Student: The target is a helix-turn-helix type 11 domain-containing protein from Eubacteriales.

Target sequence: MGVYERRLMIVEMLSVAKRITYHYLAQELSVSVETIRTDIIALMCIYPIEITRGRNGGVKLADGYPVRRKLLGEEEAALLMDLRAQLTGEKLKMMDNIILQLAAH

Starting binder: DKLLKLLKEAKEDIKFYKKEIEEIYEEDEDDDEEDDEEIYEIFEEAFEELEEKVELLIKMYSKGSSDEEELIKIAEKMVKRADHAFKNFEDLLQ

Modelled complex:
């Protein structure tokens, strides 16, 4: 599973749950807690994700934020994925962030 | 140039928040609460990421090939995310 797909899954999980811990996300997505932490940091730049404290600690989306699964047409998504496959390093990170931002609207 | 001014203002706002977080963290070094340490680390990294993204937008604009309306929307959204993140940070430390 690619970084882009994993981060979209995190957003989708947050959209249907009140709050999710880092450990639960790491377990469900079969990645380290550090990987989840990095994903959350990147997603905070795009979505109103809040850090929570205490026994119910974890992350959530701000109440009432609309997350829609489809923001791109089939052809548009295919084009972006083709262009993404040609990128590496920092340019790939930039493309992934752009794709996540477009998917949010 | 309205878009470049907006981007530079967004960068300065994010740099201000980043500096505020660092100063608060340095003042609280004697605090032994482990949860606060994780909070400082997460938000410090989040504002570093925001700053890097705004720098990228400035570079993209400077190359002169960008859709200005989309860059304005992205920049305004980044400021909203920075404002929201800083408020979350402040609330966690209260």

Tutor: Every structure and outcome here is a model's prediction, not an experimental finding.

Student: The binder's Ser65 sits in a loop, with no lasting target contact. Suppose someone swaps in methionine. Would that be a predicted upgrade over the starting design, our reference?

Tutor: No, a large downgrade. The model cannot place this binder with confidence. Contacts don't explain it, though serine may suit the loop's shape better.

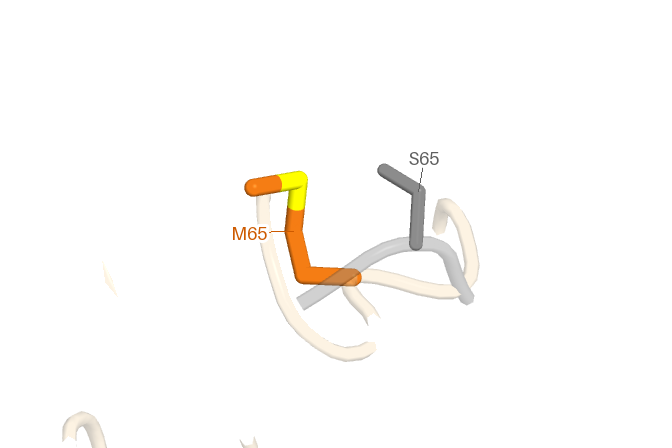
Methionine in place of binder Ser65, overlaid on the reference pose with no target residue nearby; close-ups show old side chains gray, new ones orange and target residues blue. These views use one predicted model apiece and draw its polar contacts as dashes; only those that persist from model to model count as bonds in the text.

Student: Ile42, in the binder's second helix, rests against the target's Tyr22 and Ile51. Does a design with methionine there outperform the reference in predicted binding?

Tutor: No, it underperforms. Its docking is uncertain, so there are no new contacts to interpret.

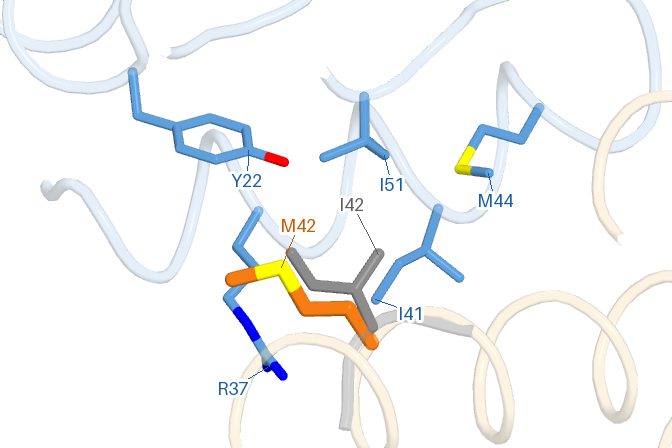
Methionine in place of binder Ile42, overlaid on the reference pose near target Tyr22, Arg37 and Ile51.

Student: Now pair that edit with methionine in place of the binder's Glu49, which touches target Cys45 from the same helix. True or false: predicted binding changes very little.

Tutor: False; it improves, and both edits enter the reference. Met42 keeps the target's Tyr22 and Ile51 and adds Arg37, Ile40 and Ile41, while Met49 covers Ile41, Ala42 and Cys45. The binder's Glu33 gains a salt bridge to target Arg53, though its Ala46 leaves target Met44. Since Met42 alone fares worse, Met49 makes the difference in this pairing, probably because that nonpolar patch suits methionine better than a charge.

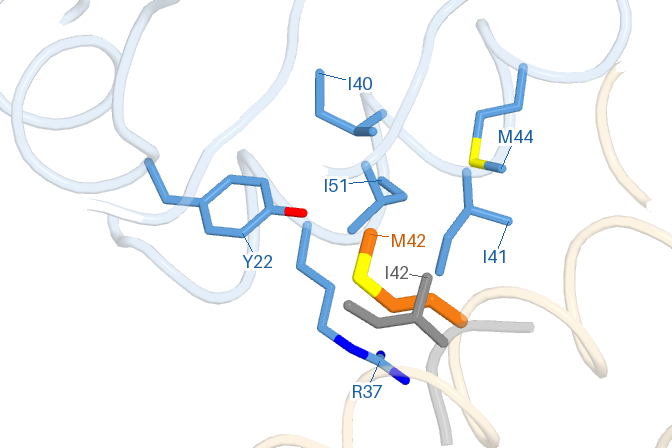
Methionine in place of binder Ile42, with target Tyr22, Arg37, Ile40, Ile41 and Ile51.

Student: Leu71, in the binder's third helix, has no regular partner on the target. Would lysine there be a predicted upgrade?

Tutor: No, a downgrade. Lysine finds no partner either, so the interface offers no explanation. Perhaps leucine helps hold the binder's helices together.

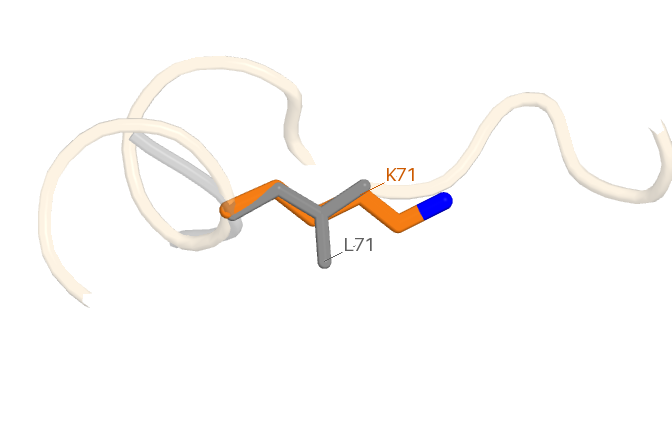
Lysine in place of binder Leu71, with no target residue close enough to draw.

Student: Asn88, also in the binder's third helix, lies against target Glu50 and hydrogen-bonds to the backbone of target Ile51. Is isoleucine there predicted to outperform the reference?

Tutor: No, it underperforms badly, with no dependable binding arrangement. Asparagine's amide can satisfy backbone groups along the target's strand. Isoleucine's side chain cannot, which is the likely cost.

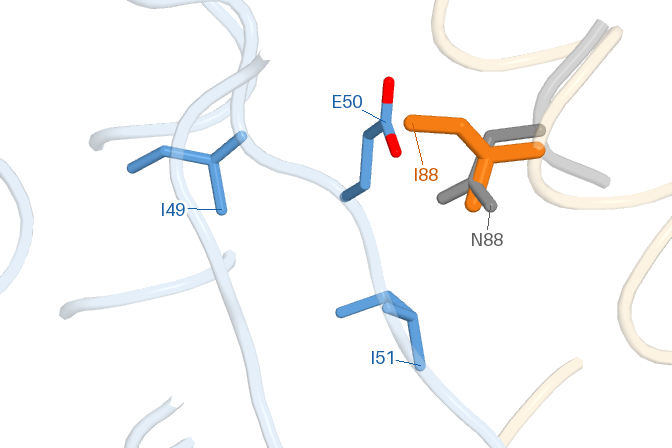
Isoleucine in place of binder Asn88, overlaid on the reference pose beside target Ile49, Glu50 and Ile51.

Student: Arg81, in that same binder helix, meets the target's Cys45, Ile46, Tyr47 and Pro48. True or false: methionine in its place barely alters modelled binding.

Tutor: False; binding is predicted to improve, and Met81 is carried forward. It touches the same residues, so the gain plausibly comes from removing a charge from a largely nonpolar site. Elsewhere, binder Ala46 regains target Met44 and binder Glu33 settles against target Arg53. Binder Met42 loses target Ile51, and binder Lys59 loses a salt bridge to target Glu90.

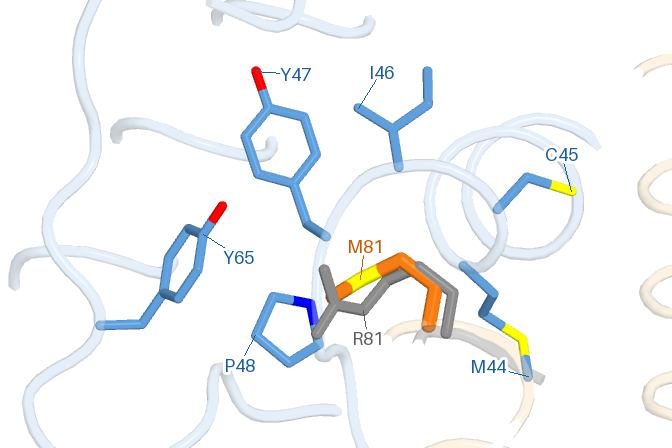
Methionine in place of binder Arg81, with target Cys45, Ile46, Tyr47 and Pro48.

Student: Near the binder's end, Leu92 nestles against target Ile51, Thr52 and Arg53, and its backbone hydrogen-bonds to that arginine. Suppose we swap in tryptophan. Is that an expected upgrade?

Tutor: No, a downgrade. Trp92 keeps its hold on Arg53 but gives up Ile51 and Thr52. The binder's Ile39 and Met42 reach Ile51 instead, while its Glu33 and Asp35 lose their salt bridges to Arg53. The broad ring may not fit where leucine does.

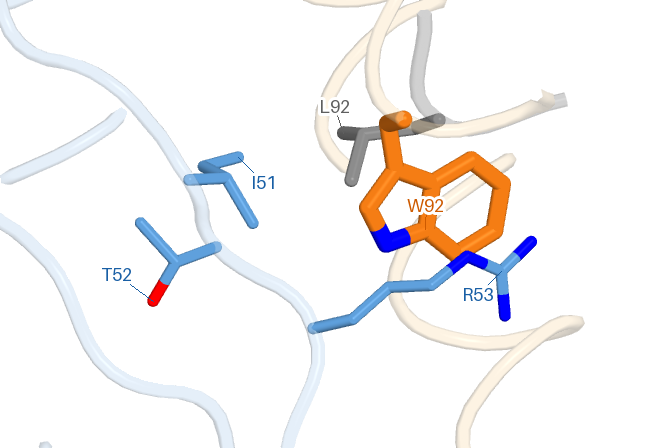
Tryptophan in place of binder Leu92, with target Ile51, Thr52 and Arg53.

Student: Glu38, in the binder's second helix, only grazes target Arg37. Does the aspartate version beat the reference in predicted binding?

Tutor: No, it falls short. Asp38 does form a salt bridge with Arg37, but the binder shifts. Its Met42 reaches target Ile51, while its Glu33 and Asp35 disengage from target Arg53. The new charge pair apparently fails to pay for the rearrangement.

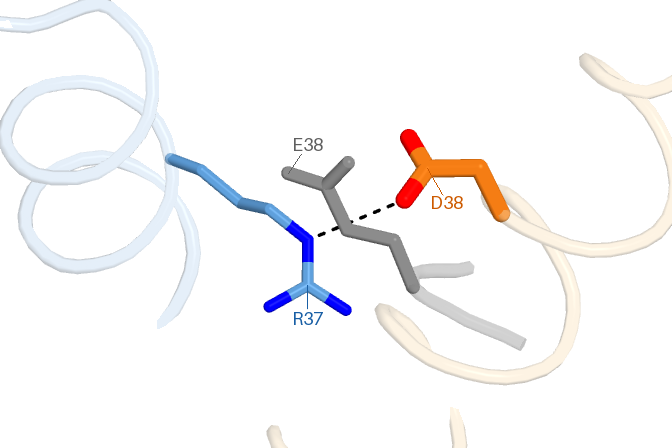
Aspartate in place of binder Glu38, with target Arg37.

Student: The binder's Glu45, along that helix, has a salt bridge to target Arg37 and leans on target Ile41. True or false: lysine in its place makes little difference to computed binding.

Tutor: True, and we keep the reference. Lys45 loses the salt bridge but still touches Ile41. Tolerating a reversed charge suggests that this pairing contributes little, as is common for salt bridges exposed to water.

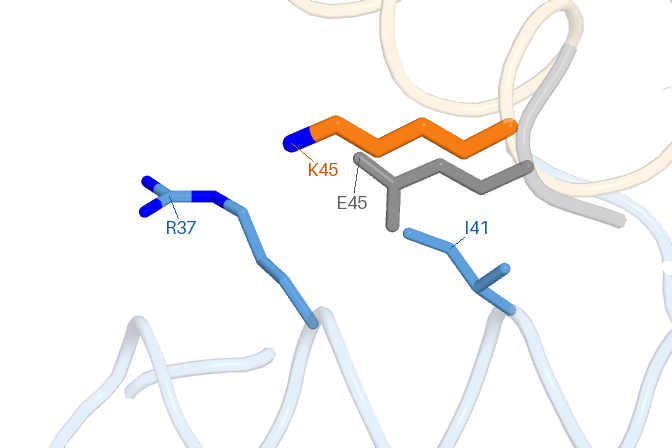
Lysine in place of binder Glu45, with target Arg37 and Ile41.

Student: Back to the binder's Asn88, beside target Glu50 and bonded to the Ile51 backbone. Would methionine be a predicted upgrade?

Tutor: No, a steep downgrade, and the model settles on no reliable placement. Methionine is flexible and unbranched, so isoleucine's shape is unlikely to be the whole problem. Both lack asparagine's amide.

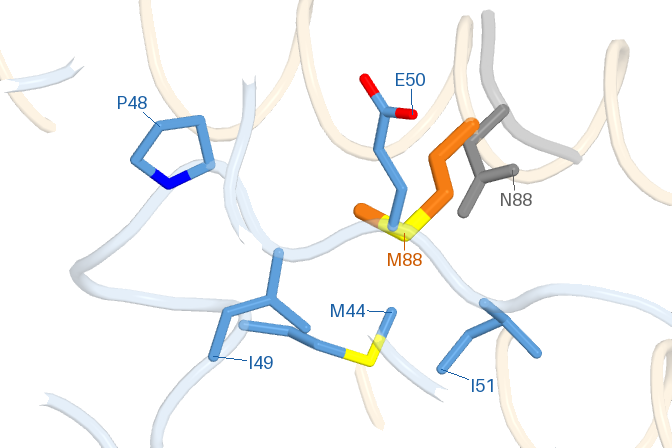
Methionine in place of binder Asn88, overlaid on the reference pose near target Ile49, Glu50 and Ile51.

Student: The binder's Met81 covers the target stretch from Cys45 to Pro48. Is leucine there expected to outperform it?

Tutor: No, they perform alike, so methionine stays. Leu81 covers the same stretch. Binder Met49 picks up target Ile41, while binder Glu33 and Asp35 lose interactions with target Arg53. The site seems to want a medium-sized hydrophobic side chain, with no special need for sulfur.

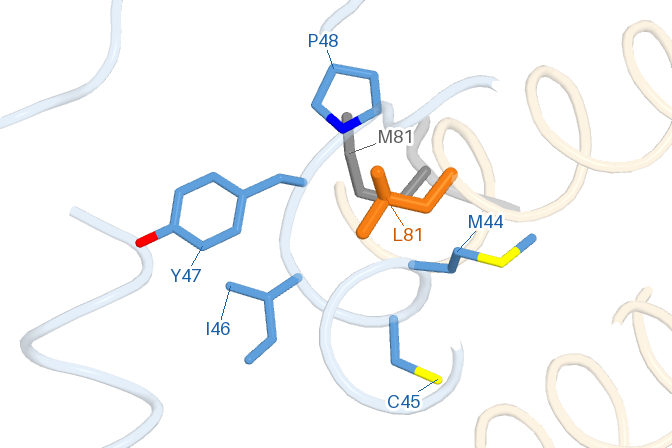
Leucine in place of binder Met81, with target Cys45, Ile46, Tyr47 and Pro48.

Student: Take tryptophan in place of the binder's Asp35, a loop residue salt-bridged to target Arg53, plus proline in place of its Lys77. That third-helix lysine touches target Ile46 and hydrogen-bonds to the backbones of Ile46 and Ala104. True or false: predicted binding hardly moves.

Tutor: False; it deteriorates. Trp35 lies against Arg53 without a charge pair, and Pro77 has no lasting target contact. The binder's Glu33 and Ile39 also leave Arg53, although its Met42 and Met60 gain target Ile51 and Met94, respectively. Proline may disturb the helix, but the two edits' effects can't be separated.

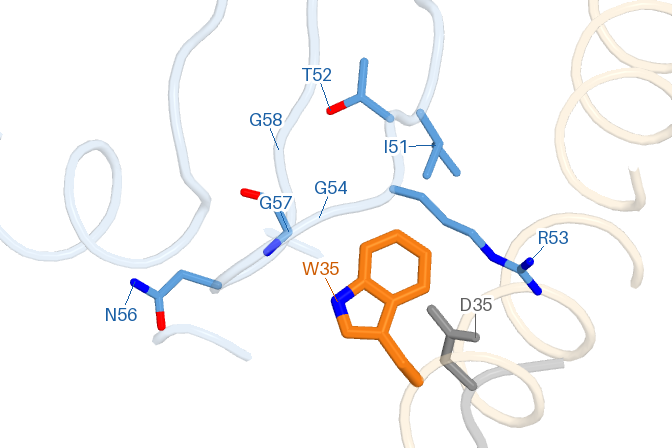
Tryptophan in place of binder Asp35, with target residues including Ile51, Thr52 and Arg53.

Student: Suppose the binder gets valine in place of Asn88 and isoleucine in place of Leu92, the pair that runs along the target from Glu50 to Arg53. Would predicted binding get an upgrade?

Tutor: No, a major downgrade, leaving no trustworthy model of the complex. Valine cannot make asparagine's hydrogen bond, and both newcomers branch near the backbone, which helices tend to dislike. Either edit could contribute.

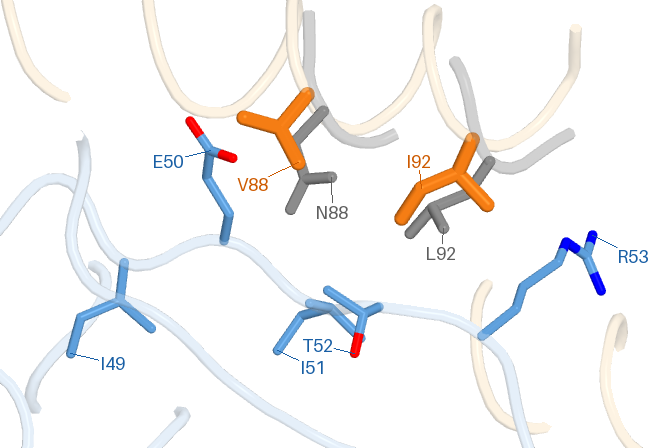
Valine in place of binder Asn88 and isoleucine in place of Leu92, overlaid on the reference pose beside target Ile49 through Arg53.

Student: Ala46, in the binder's second helix, touches target Met44. Does a methionine design outperform the reference in modelled binding?

Tutor: No, they come out about level, and alanine stays. Met46 keeps Met44 and adds target Cys45. Binder Glu41 gains a salt bridge to target Arg37, while binder Glu33 and Ile39 lose close contact with target Arg53. There seems to be room for a larger side chain, but no net reward.

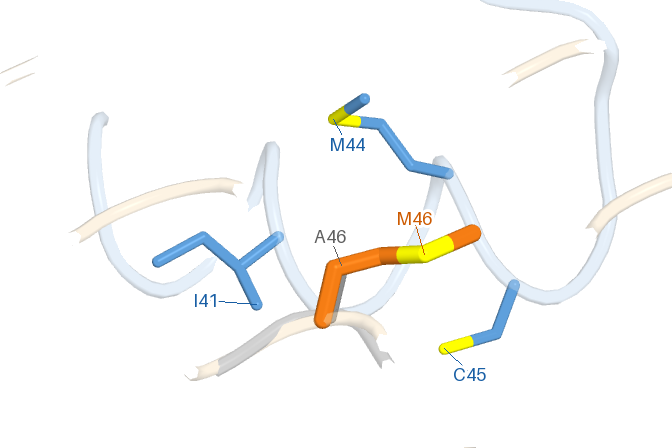
Methionine in place of binder Ala46, with target Ile41, Met44 and Cys45.

Student: Consider phenylalanine in place of the binder's Asn88 and glutamine in place of its Leu92, again facing target Glu50 through Arg53. True or false: expected binding stays much the same.

Tutor: False; it deteriorates sharply, and the binder's position becomes uncertain. This puts a bulky ring at a hydrogen-bonding site and a polar group beside target Ile51. The blame can't be divided, but the result fits the other designs that remove Asn88.

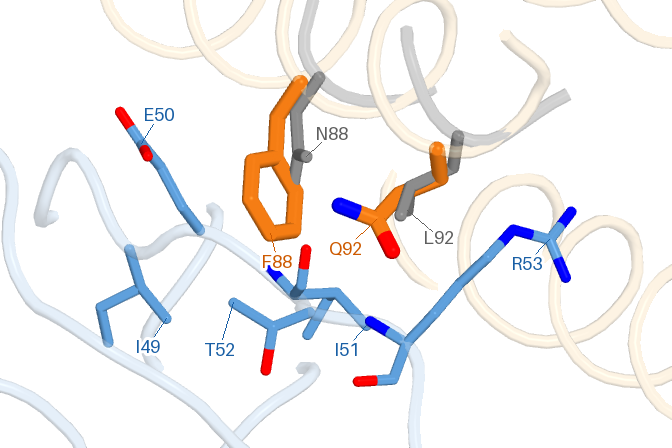
Phenylalanine in place of binder Asn88 and glutamine in place of Leu92, overlaid on the reference pose beside target Ile49 through Arg53.

Student: His84, in the binder's third helix, starts out against target Pro48 and Glu50, with a hydrogen bond to the glutamate. Would arginine there be a predicted upgrade?

Tutor: No, a large downgrade, with no convincing docked structure. Although arginine could in principle pair with Glu50, histidine's compact ring probably fits this spot in a way that a long, charged chain cannot.

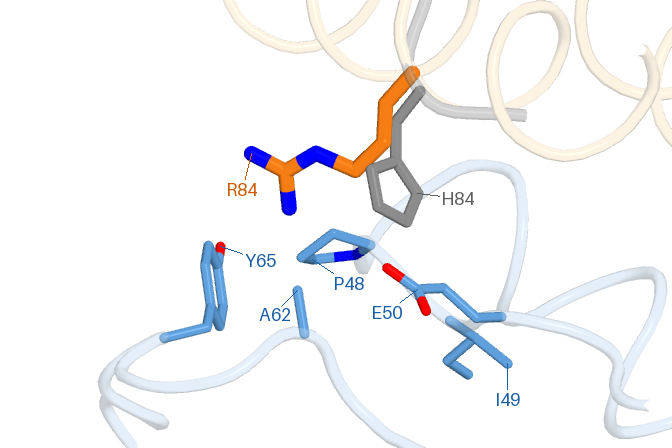
Arginine in place of binder His84, overlaid on the reference pose near target Pro48, Ile49 and Glu50.

Student: The binder's Lys77 touches target Ile46 and hydrogen-bonds to the target backbone at Ile46 and Ala104. Is histidine there predicted to outperform the reference?

Tutor: Yes, it outperforms, and becomes the reference. His77 retains only the bond to the Ile46 backbone, so contacts alone don't explain the gain. A less flexible, mostly neutral side chain may make that bond at lower cost.

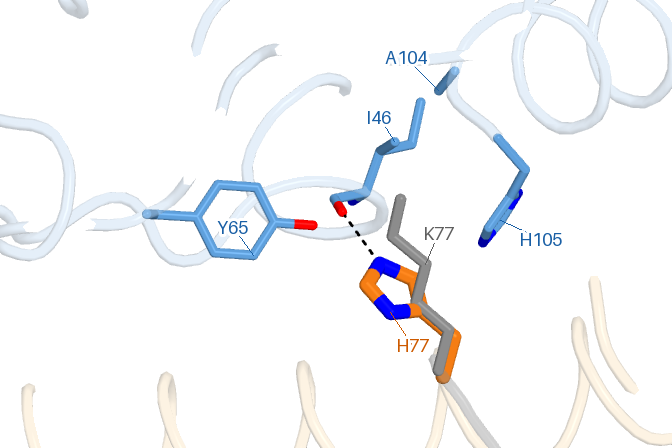
Histidine in place of binder Lys77, with target Ile46, Tyr65, Ala104 and His105.

Student: Which design is best overall?

Tutor: That one, carrying Met42, Met49, His77 and Met81. It is predicted to bind far better than the starting design, with a confidently modelled interface.

Final binder: DKLLKLLKEAKEDIKFYKKEIEEIYEEDEDDDEEDDEEIYEMFEEAFEMLEEKVELLIKMYSKGSSDEEELIKIAEHMVKMADHAFKNFEDLLQ

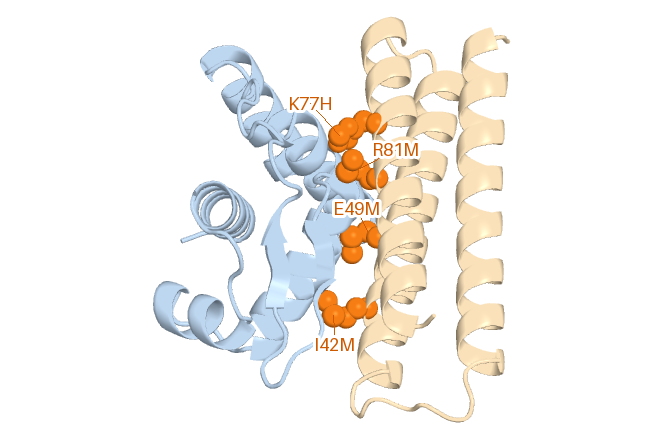
The final complex, with the target pale blue, the binder pale orange and side chains that differ from the start as orange spheres.

Student: So what does this target want from a binder?

Tutor: The predictions favor nonpolar coverage of the target surface from Ile41 to Pro48. On the binder, that means methionine or leucine at 81, and methionine at 49 together with Met42. Binder Phe43 and Leu50 also lie on this surface, though their importance is untested.

Beside it, the predictions favor compact polar side chains that hydrogen-bond to the target's backbone. In the final design, binder His77 bonds to Ile46, His84 to Ile49 and Asn88 to Ile51. Binder Leu92 extends the contact to target Arg53, which also pairs with the binder's acidic Asp35 and Asp36. Binder positions 45 and 46 look more forgiving.

The predictions argue against nonpolar replacements for the binder's Asn88, arginine at 81 or 84, tryptophan at 92, and shortening Glu38 to aspartate. They also favor keeping the binder's Ser65 and Leu71, even though neither makes lasting contact with the target.